Nanobody design against a YdhG-like domain-containing protein from Maritalea

Target sequence: MTEITPEQFLQTIEDPQRRADCTRIHDMMLAASDWPAKMWGPCVIGYSSYKYKYPSGHSGETFRIGFANRKNQITLYILWYPDKDDPLLAKLGKHKIGKGCLYIKRLSDIDESVLEQLIARAVREFGQRHEIVE

Starting nanobody, numbered sequentially along the chain: EVQLVESGGGLVQPGGSLRLSCVGSGRTSDLIFTGWYRQAPGQEPEFLARISRAKFIIYADSVKGRFTISRDLAKSTVYLQMDYLKPEDTAVYYCNALSSGHYERAWGQGTQVTVSS

Folding the sequences together gives this model.
């Protein structure tokens, strides 16, 4: 059984550029939230948590915001209802969006101050957009 | 390691203003954020404001519009300007910071603010 901290996980990233980018994103997540961080899978760092229960009766627990170090991209879980007309996304730089997430390849492709604003918005808006059992 | 020292507290009348200072020493270039909390006797600590390395600022709703956080990097100092003070603002005010090296939190010793006529 291996339970590593987010900081230990970051040190396992072999590519120096990717390691620096993920470490910087980790610091942004902490600055925006001041929430406790832990691993939520082999490559996912999550900040805080919440419990959910669907009308079907399915329930579970997951992180509030987070990111993953993927082979070809970094995935940031900070977009609950993405809108292509979002003015922050328009200023961000090179990215893609998906269902509830933002994809970037490297921080040098984007404006870090805009990314920090996006993360802070996700933190501020979390309670407004999620039903939390606890 | 980072050490923080607060100053600027004191006695002030309702409606008055104070500016608190938090002077950092040591490895202050490693800080992720610096912020302010307060604690009144018998109460839990209350978050007030936080400023990140990139100057992103977050305020607690209870102090928006009355308190302003700012930073002077050359002096390694973070300020909390407190306006329109109320008796409910009476507390010990603490600054804190989170460093990126060991992800450890540093706290100052606190400075007393008393708002009364």
């Amino acid at each position: 059984m291996t339970e590593i901290t987010p900081e230990q996980f970051l040190q396992t990233i072999e590519d120096p550029q990717r390691r620096a980018d993920c470490t910087r994103i980790h610091d942004m997540m902490l600055a925006a939230s001041d929430w406790p961080a832990k691993m939520w899978g082999p490559c996912v760092i999550g900040y805080s948590s919440y419990k959910y229960k669907y009308p079907s009766g399915h329930s579970g627990e997951t992180f509030r915001i987070g990111f993953a170090n993927r082979k070809n991209q970094i995935t940031l879980y900070i977009l609950w209802y993405p809108d292509k007309d979002d003015p922050l996304l328009a200023k961000l730089g090179k990215h893609k969006i998906g269902k509830g997430c933002l994809y970037i390849k490297r921080l040098s492709d984007i404006d870090e101050s805009v990314l920090e604003q996006l993360i802070a918005r996700a933190v501020r808006e979390f309670g407004q957009r999620h039903e939390i059992v606890e | 390691e980072v050490q923080l020292v607060e100053s600027g507290g004191g006695l002030v009348q309702p409606g008055g203003s104070l500016r608190l200072s938090c002077v950092g020493s040591g490895r202050t270039s490693d800080l992720i954020f610096t912020g302010w909390y307060r604690q009144a006797p018998g109460q839990e600590p209350e978050f007030l404001a936080r400023i990140s390395r990139a100057k992103f600022i977050i305020y607690a709703d209870s102090v928006k519009g009355r308190f302003t956080i700012s930073r002077d990097l050359a002096k390694s100092t973070v300020y909390l300007q407190m306006d329109y003070l109320k008796p409910e603002d009476t507390a010990v005010y603490y600054c804190n910071a989170l460093s990126s090296g060991h992800y450890e939190r540093a706290w100052g010793q606190g400075t007393q603010v008393t708002v009364s006529s």

All structures and binding outcomes here are computed predictions, with no measured affinities behind them.

1. Modelling R50Y+F56Y+R105T suggested much poorer binding than for the starting nanobody, which remained the working design. In the binder's CDR2, R50 had hydrogen-bonded to the backbone of target A31 and A32, and F56 had rested against target E116, Q117 and A120. In CDR3, R105 had formed a salt bridge with target D34. The mutant could not be placed reliably on the target, and no single replacement could be blamed.

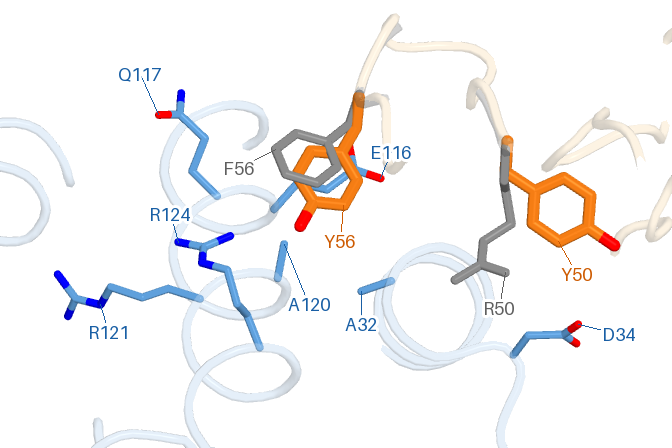
R50Y and F56Y laid onto the earlier pose near target A32, D34, E116, Q117 and A120, with old side chains gray, new ones orange and target residues blue. Throughout, dashed lines are the polar contacts of just the one model drawn; the text follows the consensus of the predictions, so the two can differ.

2. R105Y on the binder sent predicted binding down relative to the working design. The mutant had no dependable pose. Tyrosine is neutral and cannot replace arginine's salt bridge, so target D34, an acidic loop residue, probably needed a positive partner.

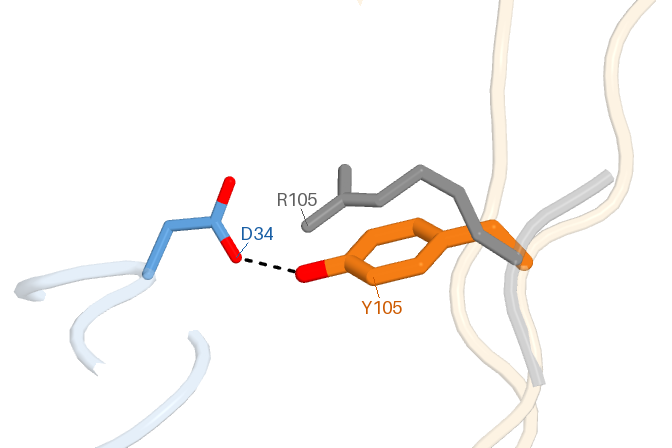
R105Y with target D34.

3. Computed binding after S52R was sharply reduced. The small CDR2 serine had hydrogen-bonded to target E116. Arginine could in principle pair with that glutamate, but no credible pose emerged, perhaps because so long a charged side chain did not fit there.

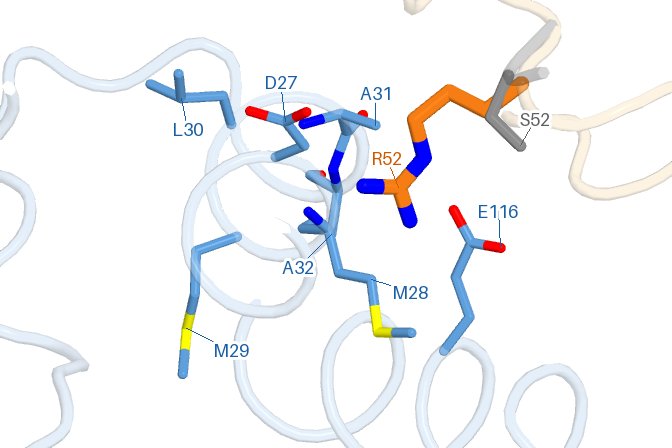
S52R laid onto the earlier pose, near target D27, M28, A31, A32 and E116.

4. With R105K, affinity for the target was expected to rise, and this mutant became the working design. Lysine kept the salt bridge to target D34, while binder I32 lost contact with target A31. Retaining the charge probably made the replacement tolerable, but the contacts did not show why lysine outdid arginine.

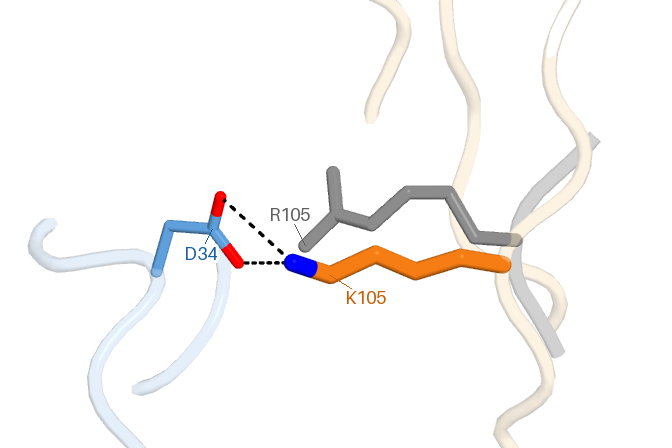
R105K with target D34.

5. Carrying S52L, the modelled complex appeared far less stable than the working design. Leucine removed the hydroxyl that had bonded to target E116 in the starting design, and added bulk. With no trustworthy pose, it was unclear whether either change was responsible.

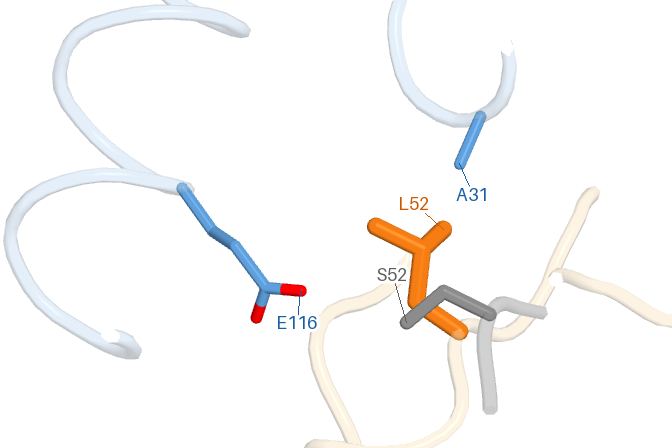
S52L with target A31 and E116.

6. Modelling Y103T suggested poorer binding. This CDR3 tyrosine had lain against target E7, H26, D27 and L30 and hydrogen-bonded to D27, whereas threonine made no lasting contact. It kept a hydroxyl but presumably lacked the reach and broad ring needed to cover that helical surface.

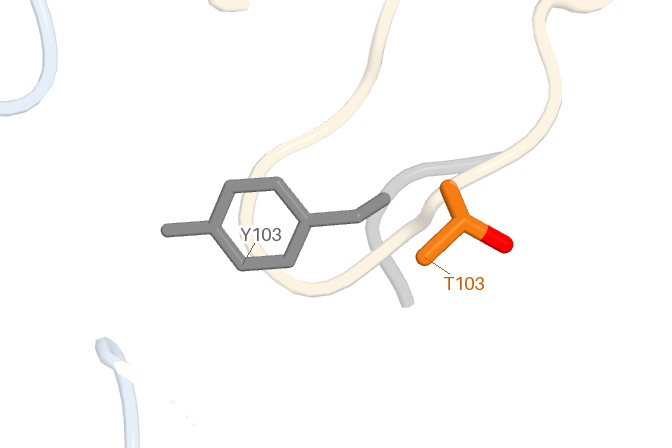
Y103T, with the old binder laid onto the new pose and no target residue close enough to draw.

7. K55G on the binder moved predicted binding up, and the replacement joined R105K in the working design. Neither lysine nor glycine at this CDR2 position touched the target consistently, so direct contacts did not explain the gain. Dropping the long side chain may have let the loop settle differently.

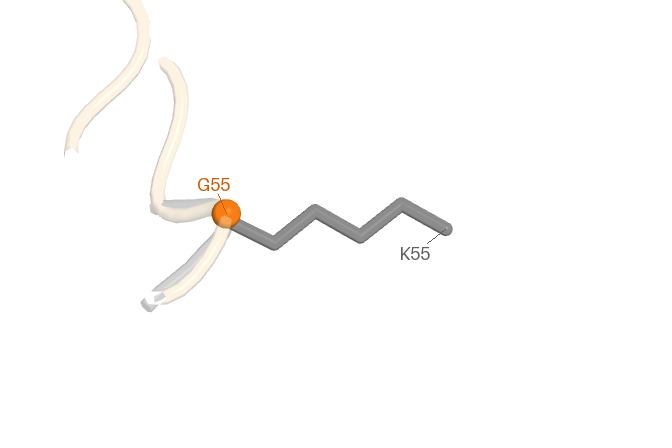
K55G, with no target residue close enough to draw.

8. Computed binding after S52L, now tried with G55 in place, was reduced. Serine had only grazed target A31 and E116, whereas leucine packed against both and against A32. The backbone of binder A54 gained a hydrogen bond to target E116, and binder S100 gained one to target D27. However, binder F33 lost contact with target L30 and D34, and binder R53 approached the like-charged target R24. Those costs may have outweighed the new packing.

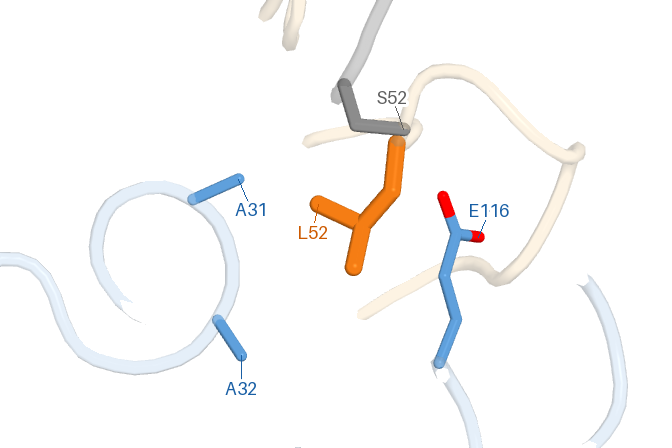
S52L with target A31, A32 and E116.

9. With Y103T in the updated working design, affinity was expected to fall. Threonine again gave up the tyrosine's contacts with target E7, H26, D27 and L30. New packing of binder R50 on target A31 and binder K105 on target D34 evidently did not compensate. Two backgrounds now supported the value of this tyrosine.

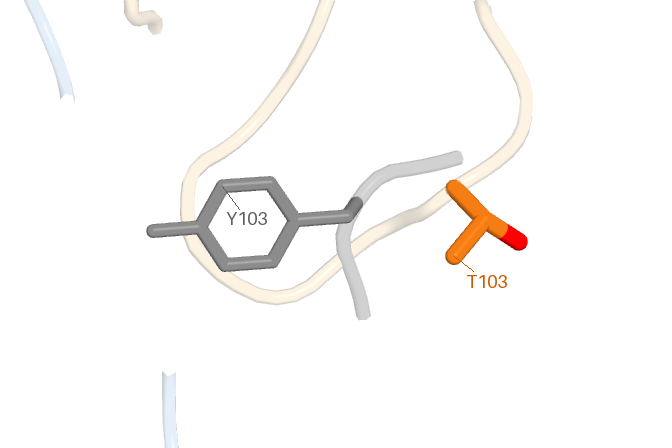
Y103T shown by laying the old binder onto the new pose, with no target residue near enough to draw.

10. Carrying H102R, the modelled complex appeared about as stable as the working design, and the replacement was not kept. Neither side chain at this CDR3 position had a persistent target contact, so the added positive charge apparently found no partner.

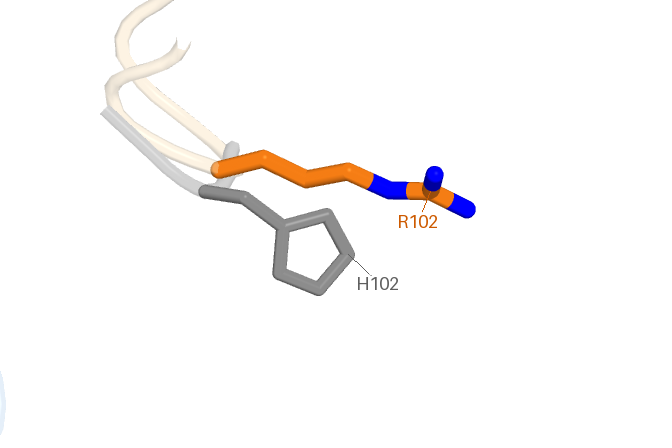
H102R, with no target residue close enough to draw.

11. Modelling S99Q suggested much poorer binding. Neither serine nor glutamine engaged the target steadily, but binder Y103 lost its packing on target E7 and H26 and its hydrogen bond to D27. Binder R53 gained a salt bridge with target D27, and binder K105 packed on target D34, without rescuing the mutant. The larger side chain probably disturbed CDR3, showing how a residue outside the contact surface can matter.

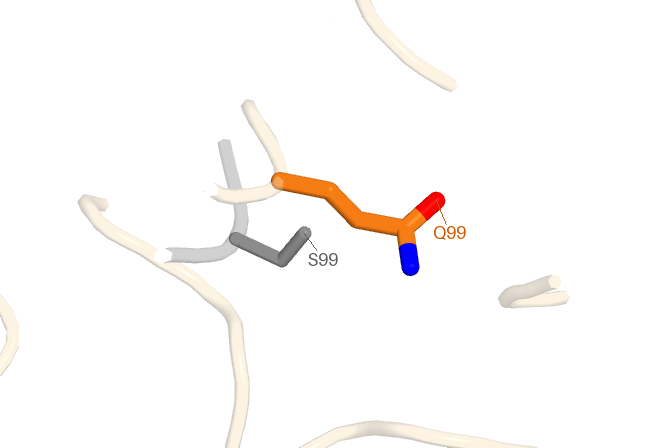
S99Q, with no target residue close enough to draw.

12. R50K on the binder sent predicted binding steeply down, and no reliable pose remained. Lysine preserved the charge, but arginine had been hydrogen-bonding to the backbone of target A31 and A32. Its flat guanidinium group can donate to several carbonyls at once, a geometry that lysine's shorter side chain and single amino group probably could not reproduce.

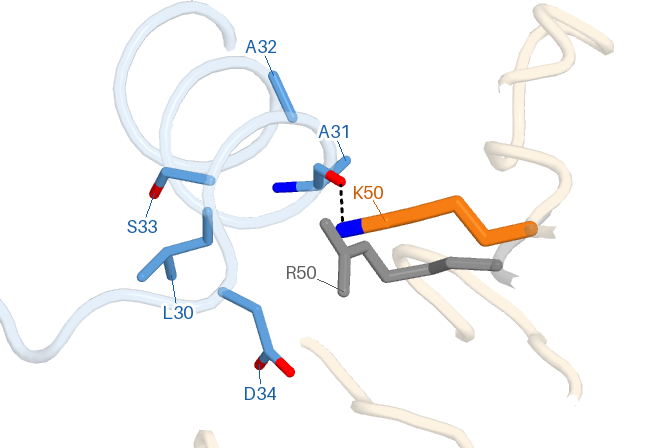
R50K with target L30, A31, A32, S33 and D34.

13. Computed binding after L31I+S52L+F56V was improved, and all three replacements entered the working design. Binder position 31, in CDR1, stayed out of steady contact. L52 again packed on target A31, A32 and E116, where serine had made little contact. V56 kept phenylalanine's packing on target E116 and Q117, gave up A120, and added a backbone hydrogen bond to E116. Binder A54 met target S113 and bonded through its backbone to E116, although binder F33 lost target L30 and binder R53 neared the like-charged target R24. Since S52L alone had twice lowered predicted binding, context evidently mattered. The smaller V56 may have helped CDR2 accommodate leucine, but neither companion replacement was tested alone.

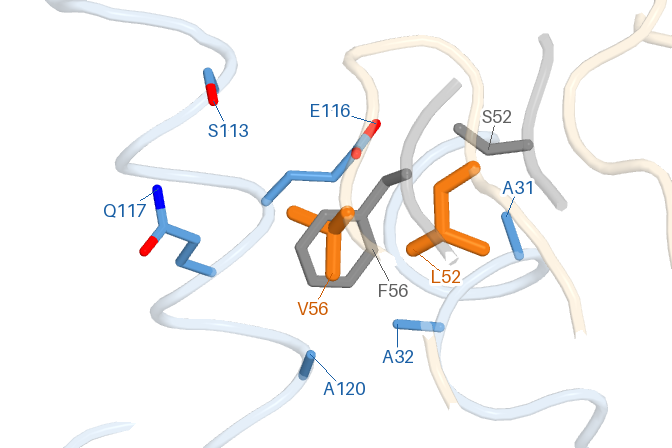
F56V and S52L with target A31, A32, S113, E116, Q117 and A120.

14. With L52H+R53D+S100H, affinity was expected to fall sharply. Binder L52 had packed on target A31, A32 and E116, binder R53 had lain against target R24, and binder S100 had hydrogen-bonded to target D27. Aspartate might have relieved the repulsion with R24, while the histidines risked spoiling a nonpolar contact and a compact hydrogen bond. The mutant had no convincing pose, and these effects could not be separated.

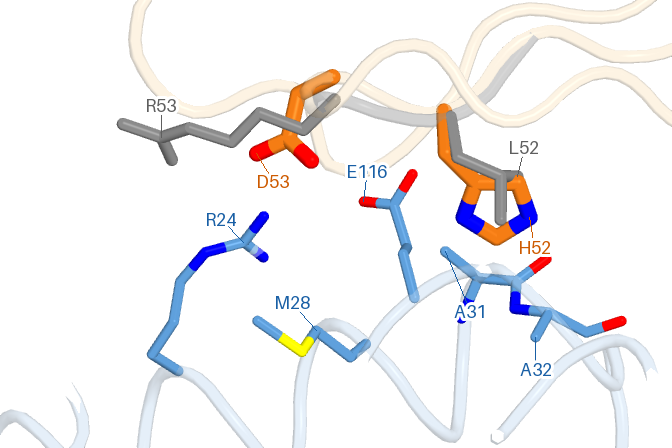
L52H and R53D laid onto the earlier pose, near target R24, M28, A31, A32 and E116.

15. Carrying A54L, the modelled complex appeared more stable, and this became the working design. Alanine in CDR2 had packed only on target S113, whereas leucine spread across E112, S113 and E116. The backbone hydrogen bond to E116 survived, and binder G55 added another. Leucine probably suited this polar helix because glutamates offer nonpolar carbon stems for packing while their charged tips accept hydrogen bonds.

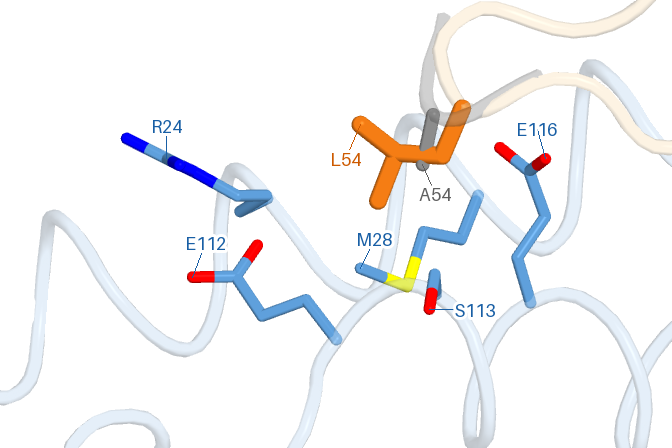
A54L with target R24, M28, E112, S113 and E116.

16. Modelling G55S suggested essentially unchanged binding, so the working design kept glycine. Both residues hydrogen-bonded to target E116 through the backbone, which needs no particular side chain. Glycine's unusual flexibility was apparently not essential here.

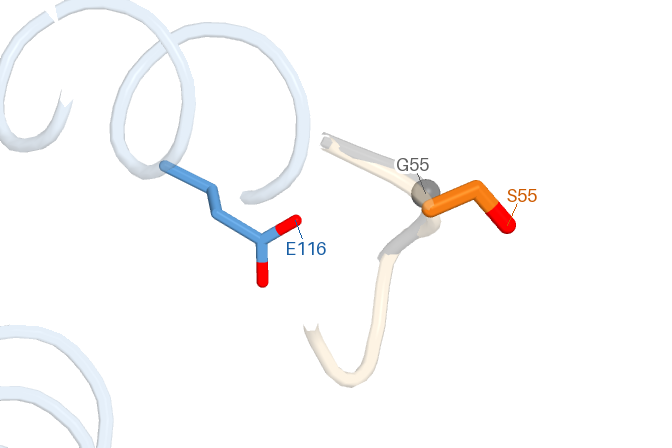
G55S with target E116.

17. L54V on the binder sent predicted binding far down. Valine still touched target S113 and E116, but lost leucine's contact with E112 and its backbone hydrogen bond to E116. Binder G55 and V56 also lost their bonds to E116, and V56 left target Q117. Shorter reach alone was an unlikely cause, since alanine had supported the backbone bond at position 54. Valine's branching next to the backbone may have distorted the loop.

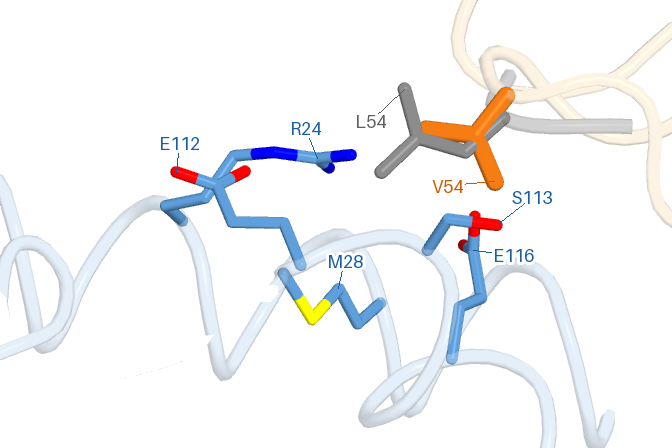
L54V with target R24, M28, E112, S113 and E116.

The best design overall was mutant 15, which carried L31I+S52L+A54L+K55G+F56V+R105K and was predicted to bind far better than the starting nanobody, with a confidently modelled interface.

Final sequence: EVQLVESGGGLVQPGGSLRLSCVGSGRTSDIIFTGWYRQAPGQEPEFLARILRLGVIIYADSVKGRFTISRDLAKSTVYLQMDYLKPEDTAVYYCNALSSGHYEKAWGQGTQVTVSS

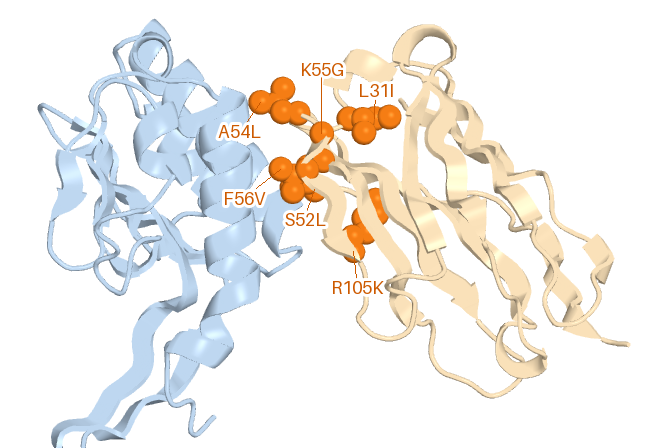
The whole final complex, with the target pale blue, the binder pale orange and the side chains that differ from the start as orange spheres.

For this target, the predictions favored a binder that engaged two helical stretches and the loop residue D34. Along the first stretch, they favored arginine at binder position 50 for hydrogen bonds to the backbone of target A31, A32 and S33, and a large aromatic, Y103, to cover target E7, H26, D27 and L30 and bond to D27. Binder S100 also bonded to D27, while binder I32, F33, I58 and L98, which were never varied, supplied nonpolar packing nearby. Opposite target D34, the preference was for a positive charge at binder position 105, with lysine ahead of arginine.

At the second stretch, target E112 to Q117, the predictions favored a CDR2 whose backbone at positions 54 to 56 could hydrogen-bond to target E116. That arrangement came with leucine at 54, glycine or serine at 55 and valine at 56. Leucine at 52 helped bridge the two stretches, but was favored only in the company of L31I+F56V.

On the binder, the predictions argued against lysine at 50, arginine at 52, valine at 54, glutamine at 99, threonine at 103 and tyrosine at 105. Even conservative replacements were costly in the models when they upset hydrogen-bond geometry or, apparently, the shape of a loop.